Scientist: What surface does this nanobody cover on its target, the PABC domain of Neurospora crassa polyadenylate-binding protein?

Target: GSFLQAQLATTQDPQAQKQIIGENLFPKIQAIQPALAGKITGMLLEMDNAELINLFEDDNALNVKVQEALAVYDEYLK

Starting binder: ELQLVESGGGLVQAGGSLTVSCAASGRTISDYGMGWSRQAPGKERELVAVITIFGSTSYADTVKGRFTISRDNAKNTLYLQMNSLKPEDTAMYYCAAEDAVDGDAIYWGQGTQVTVSG

Here is the predicted structure of the unmutated complex.
């Protein structure tokens, strides 16, 4: 967690912050959904950065959002 | 268990350059976000550079443009190239690793002293 906070302190640009958040969230999402981690990470990054930081800090909330994104992805493929 | 050992510290004149290294053992650093922190006497530890598992770098404003972090996963080694050194860069420099999945798991080395004179 402390590395993410330090990285975010280096820029205030929201898009640069999304890249940082995505790189930090990806391995956590991959541990939950190995096959679709890239796709799910990209879907979640549409959320506000404050919400994404909360997900990074709360594994239960992250898991819920990953399952929601997976359900959306599965419905899209039907 | 991940173990981290820093080296390359020493005495250098202001304006000079120095590279410090962090050799990792026990596990590969490819699964870790890596960073360098420093602590001067009487001050709190400051995270000065971070490199992600994907290679993106971030720097504290106090070192931006002068320091470069890099990782060599094949050698299991982290580097910090320090240029244009100033007396205020004098500190014990610590290698840090943060597990990419469990962000609460952080590992520290013992540190290497960098002293900038002049």
């Amino acid at each position: 967690g402390s590395f993410l906070q330090a990285q975010l302190a280096t820029t205030q640009d929201p898009q640069a912050q999304k890249q940082i958040i995505g790189e930090n969230l990806f391995p956590k999402i991959q541990a939950i959904q190995p096959a679709l981690a890239g796709k799910i990470t990209g879907m979640l990054l549409e959320m506000d950065n404050a919400e994404l930081i909360n997900l990074f800090e709360d594994d239960n909330a992250l898991n819920v959002k990953v399952q929601e994104a997976l359900a959306v992805y599965d419905e899209y493929l039907k | 268990e991940l173990q981290l050992v820093e080296s390359g510290g020493g005495l250098v004149q202001a304006g000079g350059s120095l590279t410090v290294s962090c050799a990792a053992s026990g596990r590969t650093i490819s699964d870790y976000g890596m960073g360098w922190s420093r602590q001067a006497p009487g001050k709190e530890r400051e995270l000065v550079a971070v490199i992600t598992i994907f290679g993106s770098t971030s720097y504290a404003d106090t070192v931006k443009g002068r320091f470069t972090i890099s990782r060599d996963n094949a050698k299991n080694t982290l580097y910090l190239q320090m240029n244009s050194l100033k007396p205020e860069d004098t500190a014990m420099y610590y290698c840090a690793a943060e597990d990419a999945v469990d962000g609460d798991a952080i590992y520290w080395g013992q540190g290497t002293q960098v002293t900038v004179s002049g």

Colleague: A mostly helical patch, including target F3, Q7, E23, F26, P27 and K28. Structures and outcomes alike are computed, not measured. Numbering is sequential along each chain, with no antibody scheme.

Scientist: Binder T57, in CDR2, makes no lasting contact. Does T57A weaken or strengthen binding?

Colleague: It strengthens predicted binding and becomes the reference, the design that further swaps build on. Alanine makes no lasting contact either, so the contacts don't explain the gain.

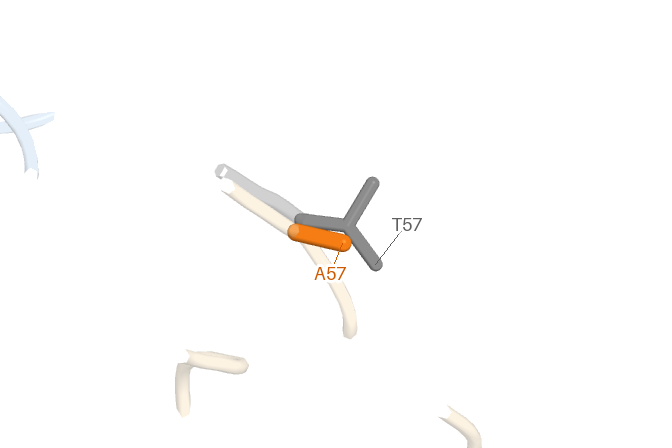
T57A, old side chain gray and new orange, with no target residue (blue in other close-ups) near enough to draw. Throughout, dashed lines are the polar contacts of just the one model drawn; the text goes by what most predictions agree on, which may be fewer bonds.

Scientist: Binder S58 rests against target Q7, while binder M34 and Y59 graze target F3 and T10 respectively. Is M34F/S58Q/Y59H a poorer binder than the reference?

Colleague: Yes, it's predicted to be poorer. Binder Q58 reaches target Q7, T10 and I20, hydrogen-bonding to T10, while the other two still only graze. Extra contacts need not help, and no single swap can be blamed.

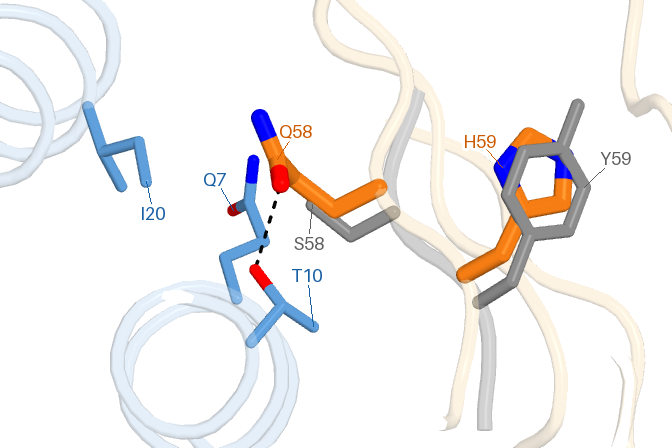
S58Q and Y59H with target Q7, T10 and I20.

Scientist: Is S58T alone, at that serine against target Q7, a neutral change?

Colleague: No, it's predicted to be beneficial, and is carried forward. Threonine still meets target Q7, and binder L47, A96 and E98 gain contacts around target F3 and A6. Its branched side chain may steady the strand.

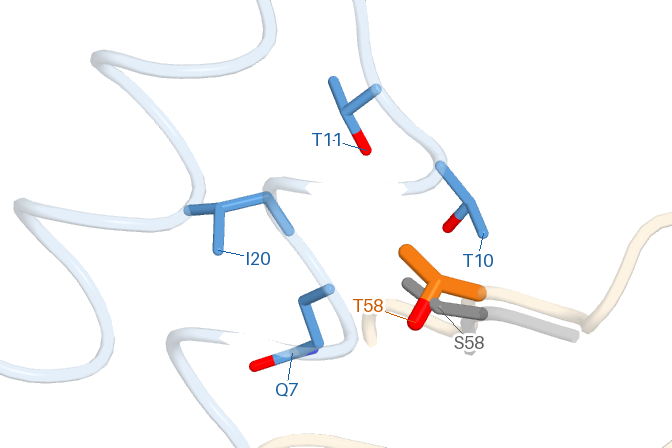
S58T with target Q7, T10, T11 and I20.

Scientist: Binder A97, in CDR3, brushes target F3. Is A97Q beneficial, detrimental or neutral?

Colleague: Detrimental, by prediction. Glutamine finds no stable contact, and binder E98 loses hydrogen bonds to the backbone of target G1 and S2. Contacts appear at target F26 and K28, so the longer side chain may shift the loop.

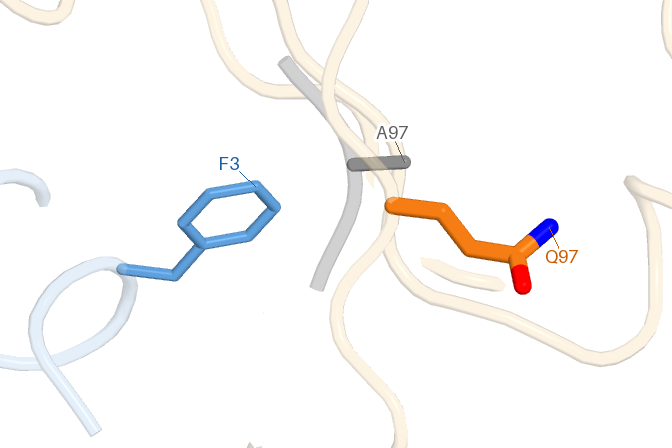
A97Q with target F3.

Scientist: Binder F54, in CDR2, lies against target E23 and F26. Does F54Y damage binding?

Colleague: It does; predicted binding suffers. Tyrosine keeps both partners, but binder E98 loses hydrogen bonds to target S2 and F3. The added hydroxyl may be awkward to accommodate, though the local contacts give no clear reason.

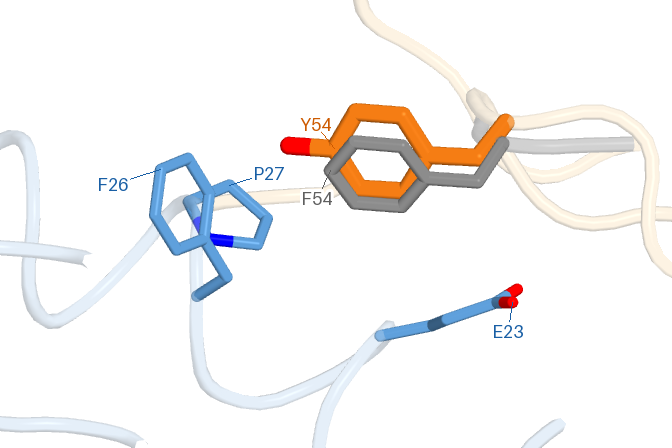
F54Y with target E23, F26 and P27.

Scientist: Binder V101 covers target P27, and its backbone hydrogen-bonds to target K28. How does the V101G candidate bind?

Colleague: More weakly than the reference, in the model. Glycine loses both contacts, although binder A100 picks up target K28. Removing valine probably uncovers the proline's nonpolar ring and loosens CDR3.

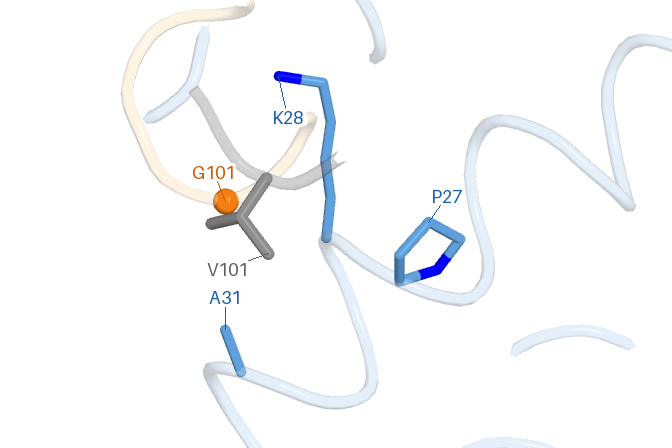
V101G with target P27, K28 and A31.

Scientist: Binder I53 also sits on target P27. Does I53F weaken or strengthen binding?

Colleague: It greatly weakens predicted binding. Phenylalanine meets target F26 instead, and binder V101 also loses its hold on target P27. The ring is probably too bulky for the fit around that proline.

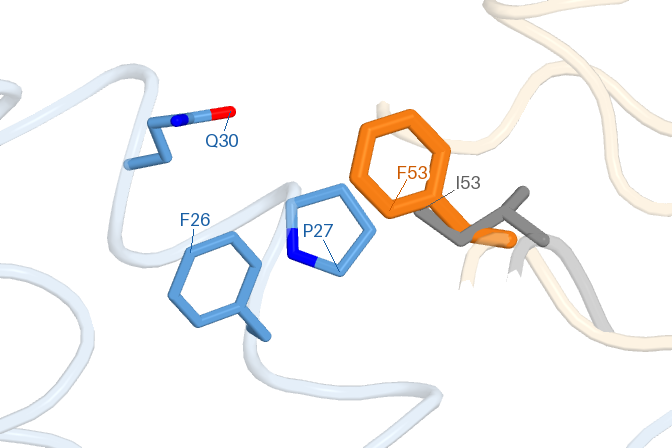
I53F with target F26, P27 and Q30.

Scientist: Binder D31, in CDR1, has no stable target contact. Is the D31N candidate a poorer binder?

Colleague: Yes, far poorer by prediction, and the binder can't be placed reliably. Aspartate's charge might support the loop's shape, but the contacts offer no explanation.

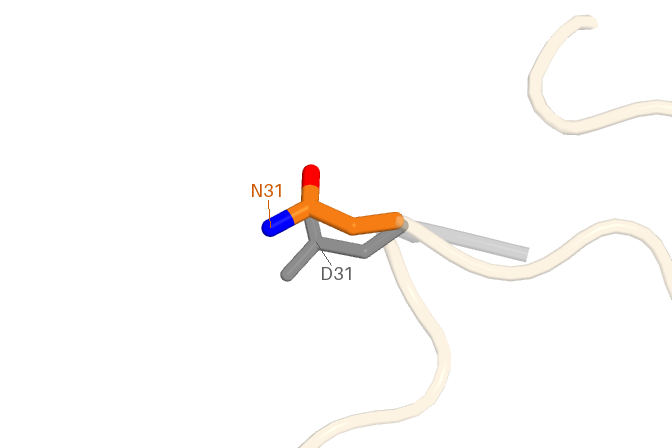
D31N, with no target residue near enough to draw.

Scientist: Binder E98 lies against target G1 and F3, hydrogen-bonding to the backbone from G1 to F3 and to the S2 side chain. Is E98N neutral?

Colleague: No, it's predicted to be severely detrimental, leaving no trustworthy binding arrangement. Asparagine is shorter and uncharged, and probably can't reproduce that network.

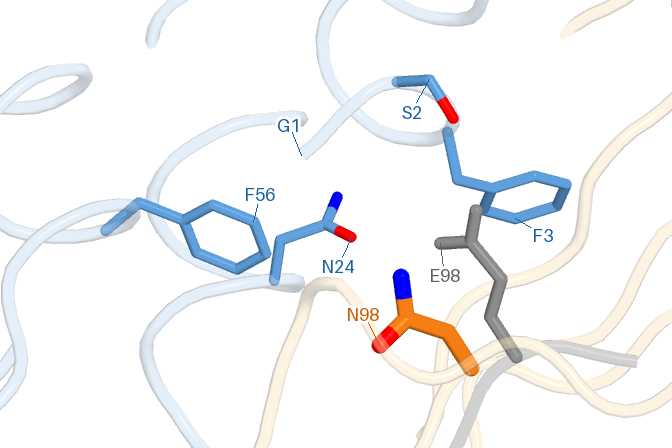
E98N with target G1, S2, F3, N24 and F56.

Scientist: Binder I29 has no lasting contact, G33 skims target F3, and binder G103 shares a backbone hydrogen bond with target G1. Which label fits I29L/G33H/G103T: beneficial, detrimental or neutral?

Colleague: Beneficial, by prediction, so this becomes the reference. Binder H33 presses on target F3 and hydrogen-bonds to target N24. Binder T103 hydrogen-bonds to target G1 and K28, and nestles against K28 and F56. Binder L29 stays out of steady contact, and E98 loses its bonds to target G1 and S2. Filling space beside the former glycines plausibly helps, but no swap is isolated.

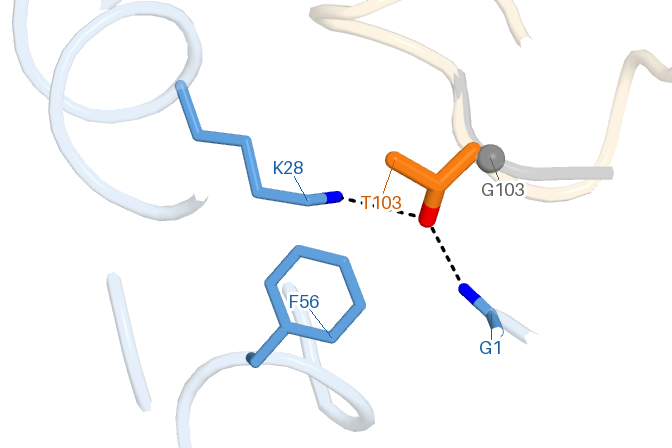
G103T with target G1, K28 and F56.

Scientist: Binder T103 holds those contacts, M34 grazes target F3, and binder A105 touches nothing consistently. Does M34L/T103G/A105T damage binding?

Colleague: It does; modelled binding suffers. Binder G103 bonds to target G1 but gives up target K28 and F56, while binder L34 and T105 add no contact. That suggests threonine matters at 103, though the accompanying swaps may contribute.

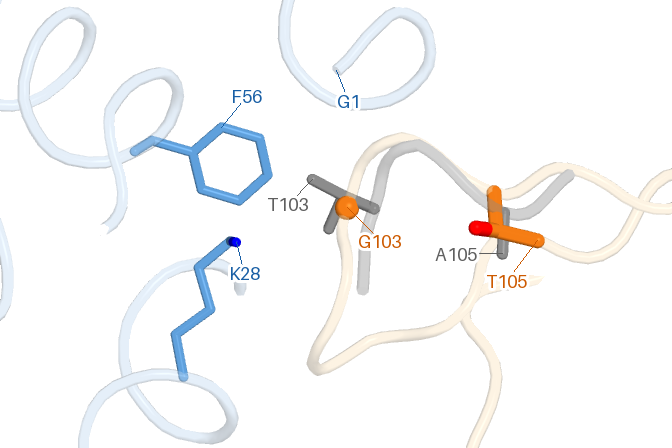
T103G and A105T with target G1, K28 and F56.

Scientist: Binder E98 now leans on target F3 and hydrogen-bonds to its backbone. How does the E98T candidate compare?

Colleague: It's expected to bind more weakly than the reference. Threonine still touches target F3 but loses the hydrogen bond, and contacts with target Q7 and T10 lapse. Like asparagine, it may lack glutamate's reach and charge.

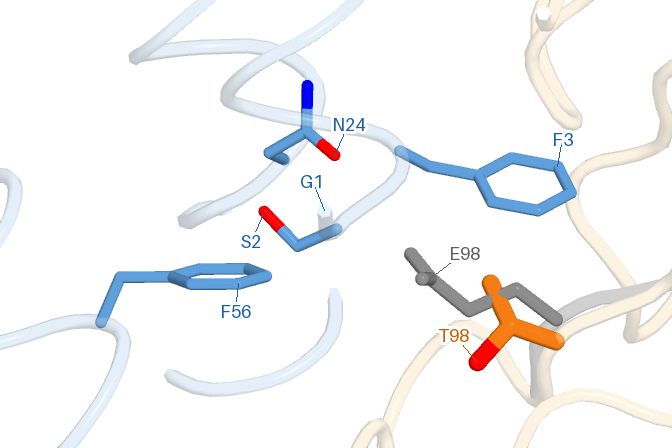
E98T with target G1, S2, F3, N24 and F56.

Scientist: Binder H33 touches target F3 and bonds to target N24. Does H33N weaken or strengthen binding?

Colleague: Neither; predicted binding is about steady, and the reference keeps histidine. Asparagine retains target F3 without bonding to N24, suggesting that bond is dispensable.

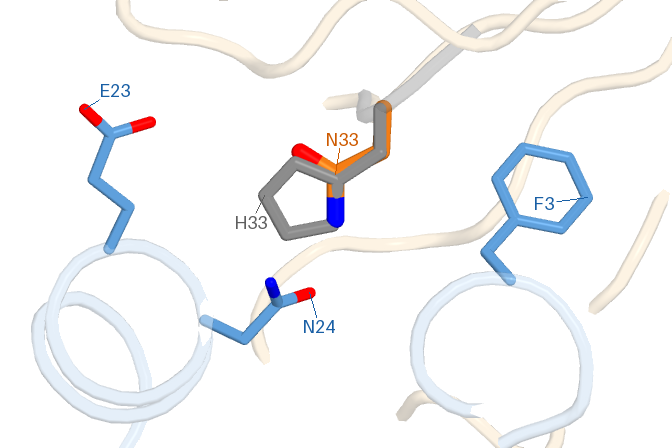
H33N with target F3, E23 and N24.

Scientist: Binder V50 contacts target F3 and Q7, binder A100 meets target P27, and binder I106 brushes target S2. Is V50T/A100S/I106H a poorer binder?

Colleague: Yes, poorer in the prediction. Binder T50 keeps target F3 and hydrogen-bonds to Q7, binder S100 keeps target P27, and binder H106 skims target G1 and F3. Contacts elsewhere with target F3, A6 and T10 disappear. Added polarity may suit these nonpolar spots badly, but the swaps can't be separated.

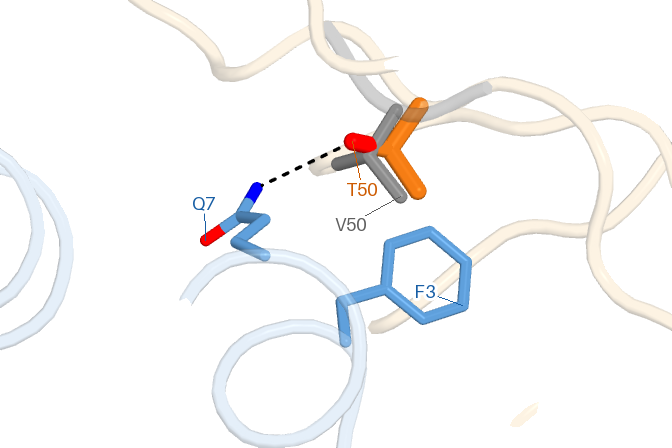
V50T with target F3 and Q7.

Scientist: Binder Y59 hydrogen-bonds through its backbone to target T10. Is Y59A neutral?

Colleague: Yes, about neutral by prediction, so the reference stands. Alanine only grazes target T10, while contacts appear at target Q7, E23 and N24. These may compensate, or the ring may contribute little.

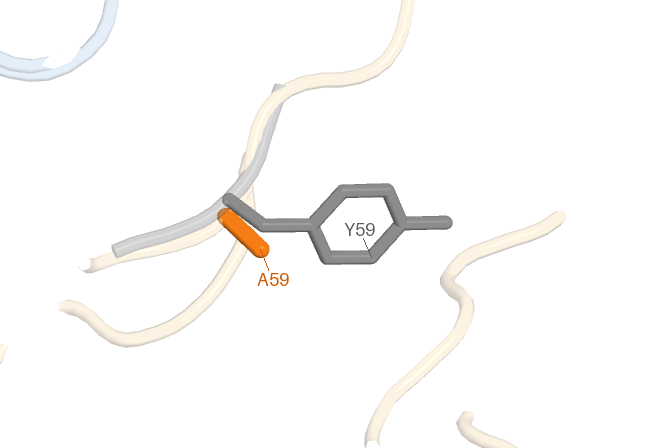
Y59A, with no target residue near enough to draw.

Scientist: Which candidate is best overall?

Colleague: The one carrying I29L/G33H/T57A/S58T/G103T. It's predicted to bind far better than the start, with a confidently modelled interface.

Final binder: ELQLVESGGGLVQAGGSLTVSCAASGRTLSDYHMGWSRQAPGKERELVAVITIFGSATYADTVKGRFTISRDNAKNTLYLQMNSLKPEDTAMYYCAAEDAVDTDAIYWGQGTQVTVSG

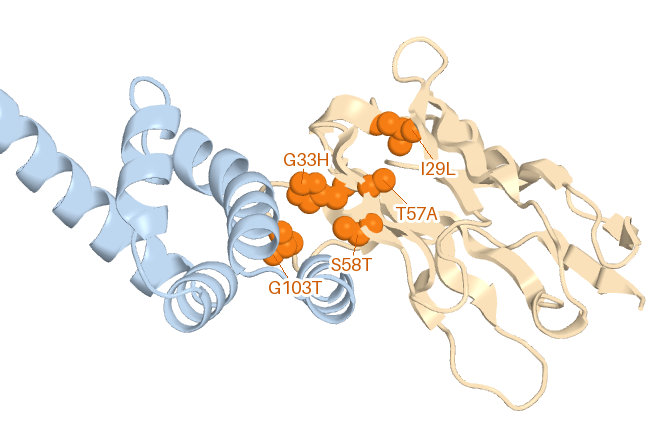
The final complex, target pale blue and binder pale orange, with side chains that differ from the start as orange spheres.

Scientist: So what does this target want from a binder?

Colleague: The predictions favor close, largely nonpolar cover over target F3 and P27. Binder L47, V50 and A96 surround the phenylalanine, joined by histidine or asparagine at 33. Binder I53, A100 and V101 give the proline aliphatic neighbors, and binder F54 lies against target E23 and F26.

For hydrogen bonds, they favor a long, acidic glutamate at binder 98, reaching the target backbone, and probably threonine at 103, bridging target G1 and K28 beside F56. Binder T52 and S56 bond to target E23, though no swap tests them. Away from those bonds, the binder does well with threonine at 58, alanine at 57 and aspartate at 31, while 59 tolerates losing its ring.

In the binder, the predictions argue against extra bulk at 53 or 97, tyrosine at 54, a shorter side chain at 98 and glycine at 101. They also counsel against judging a swap by its new contacts alone.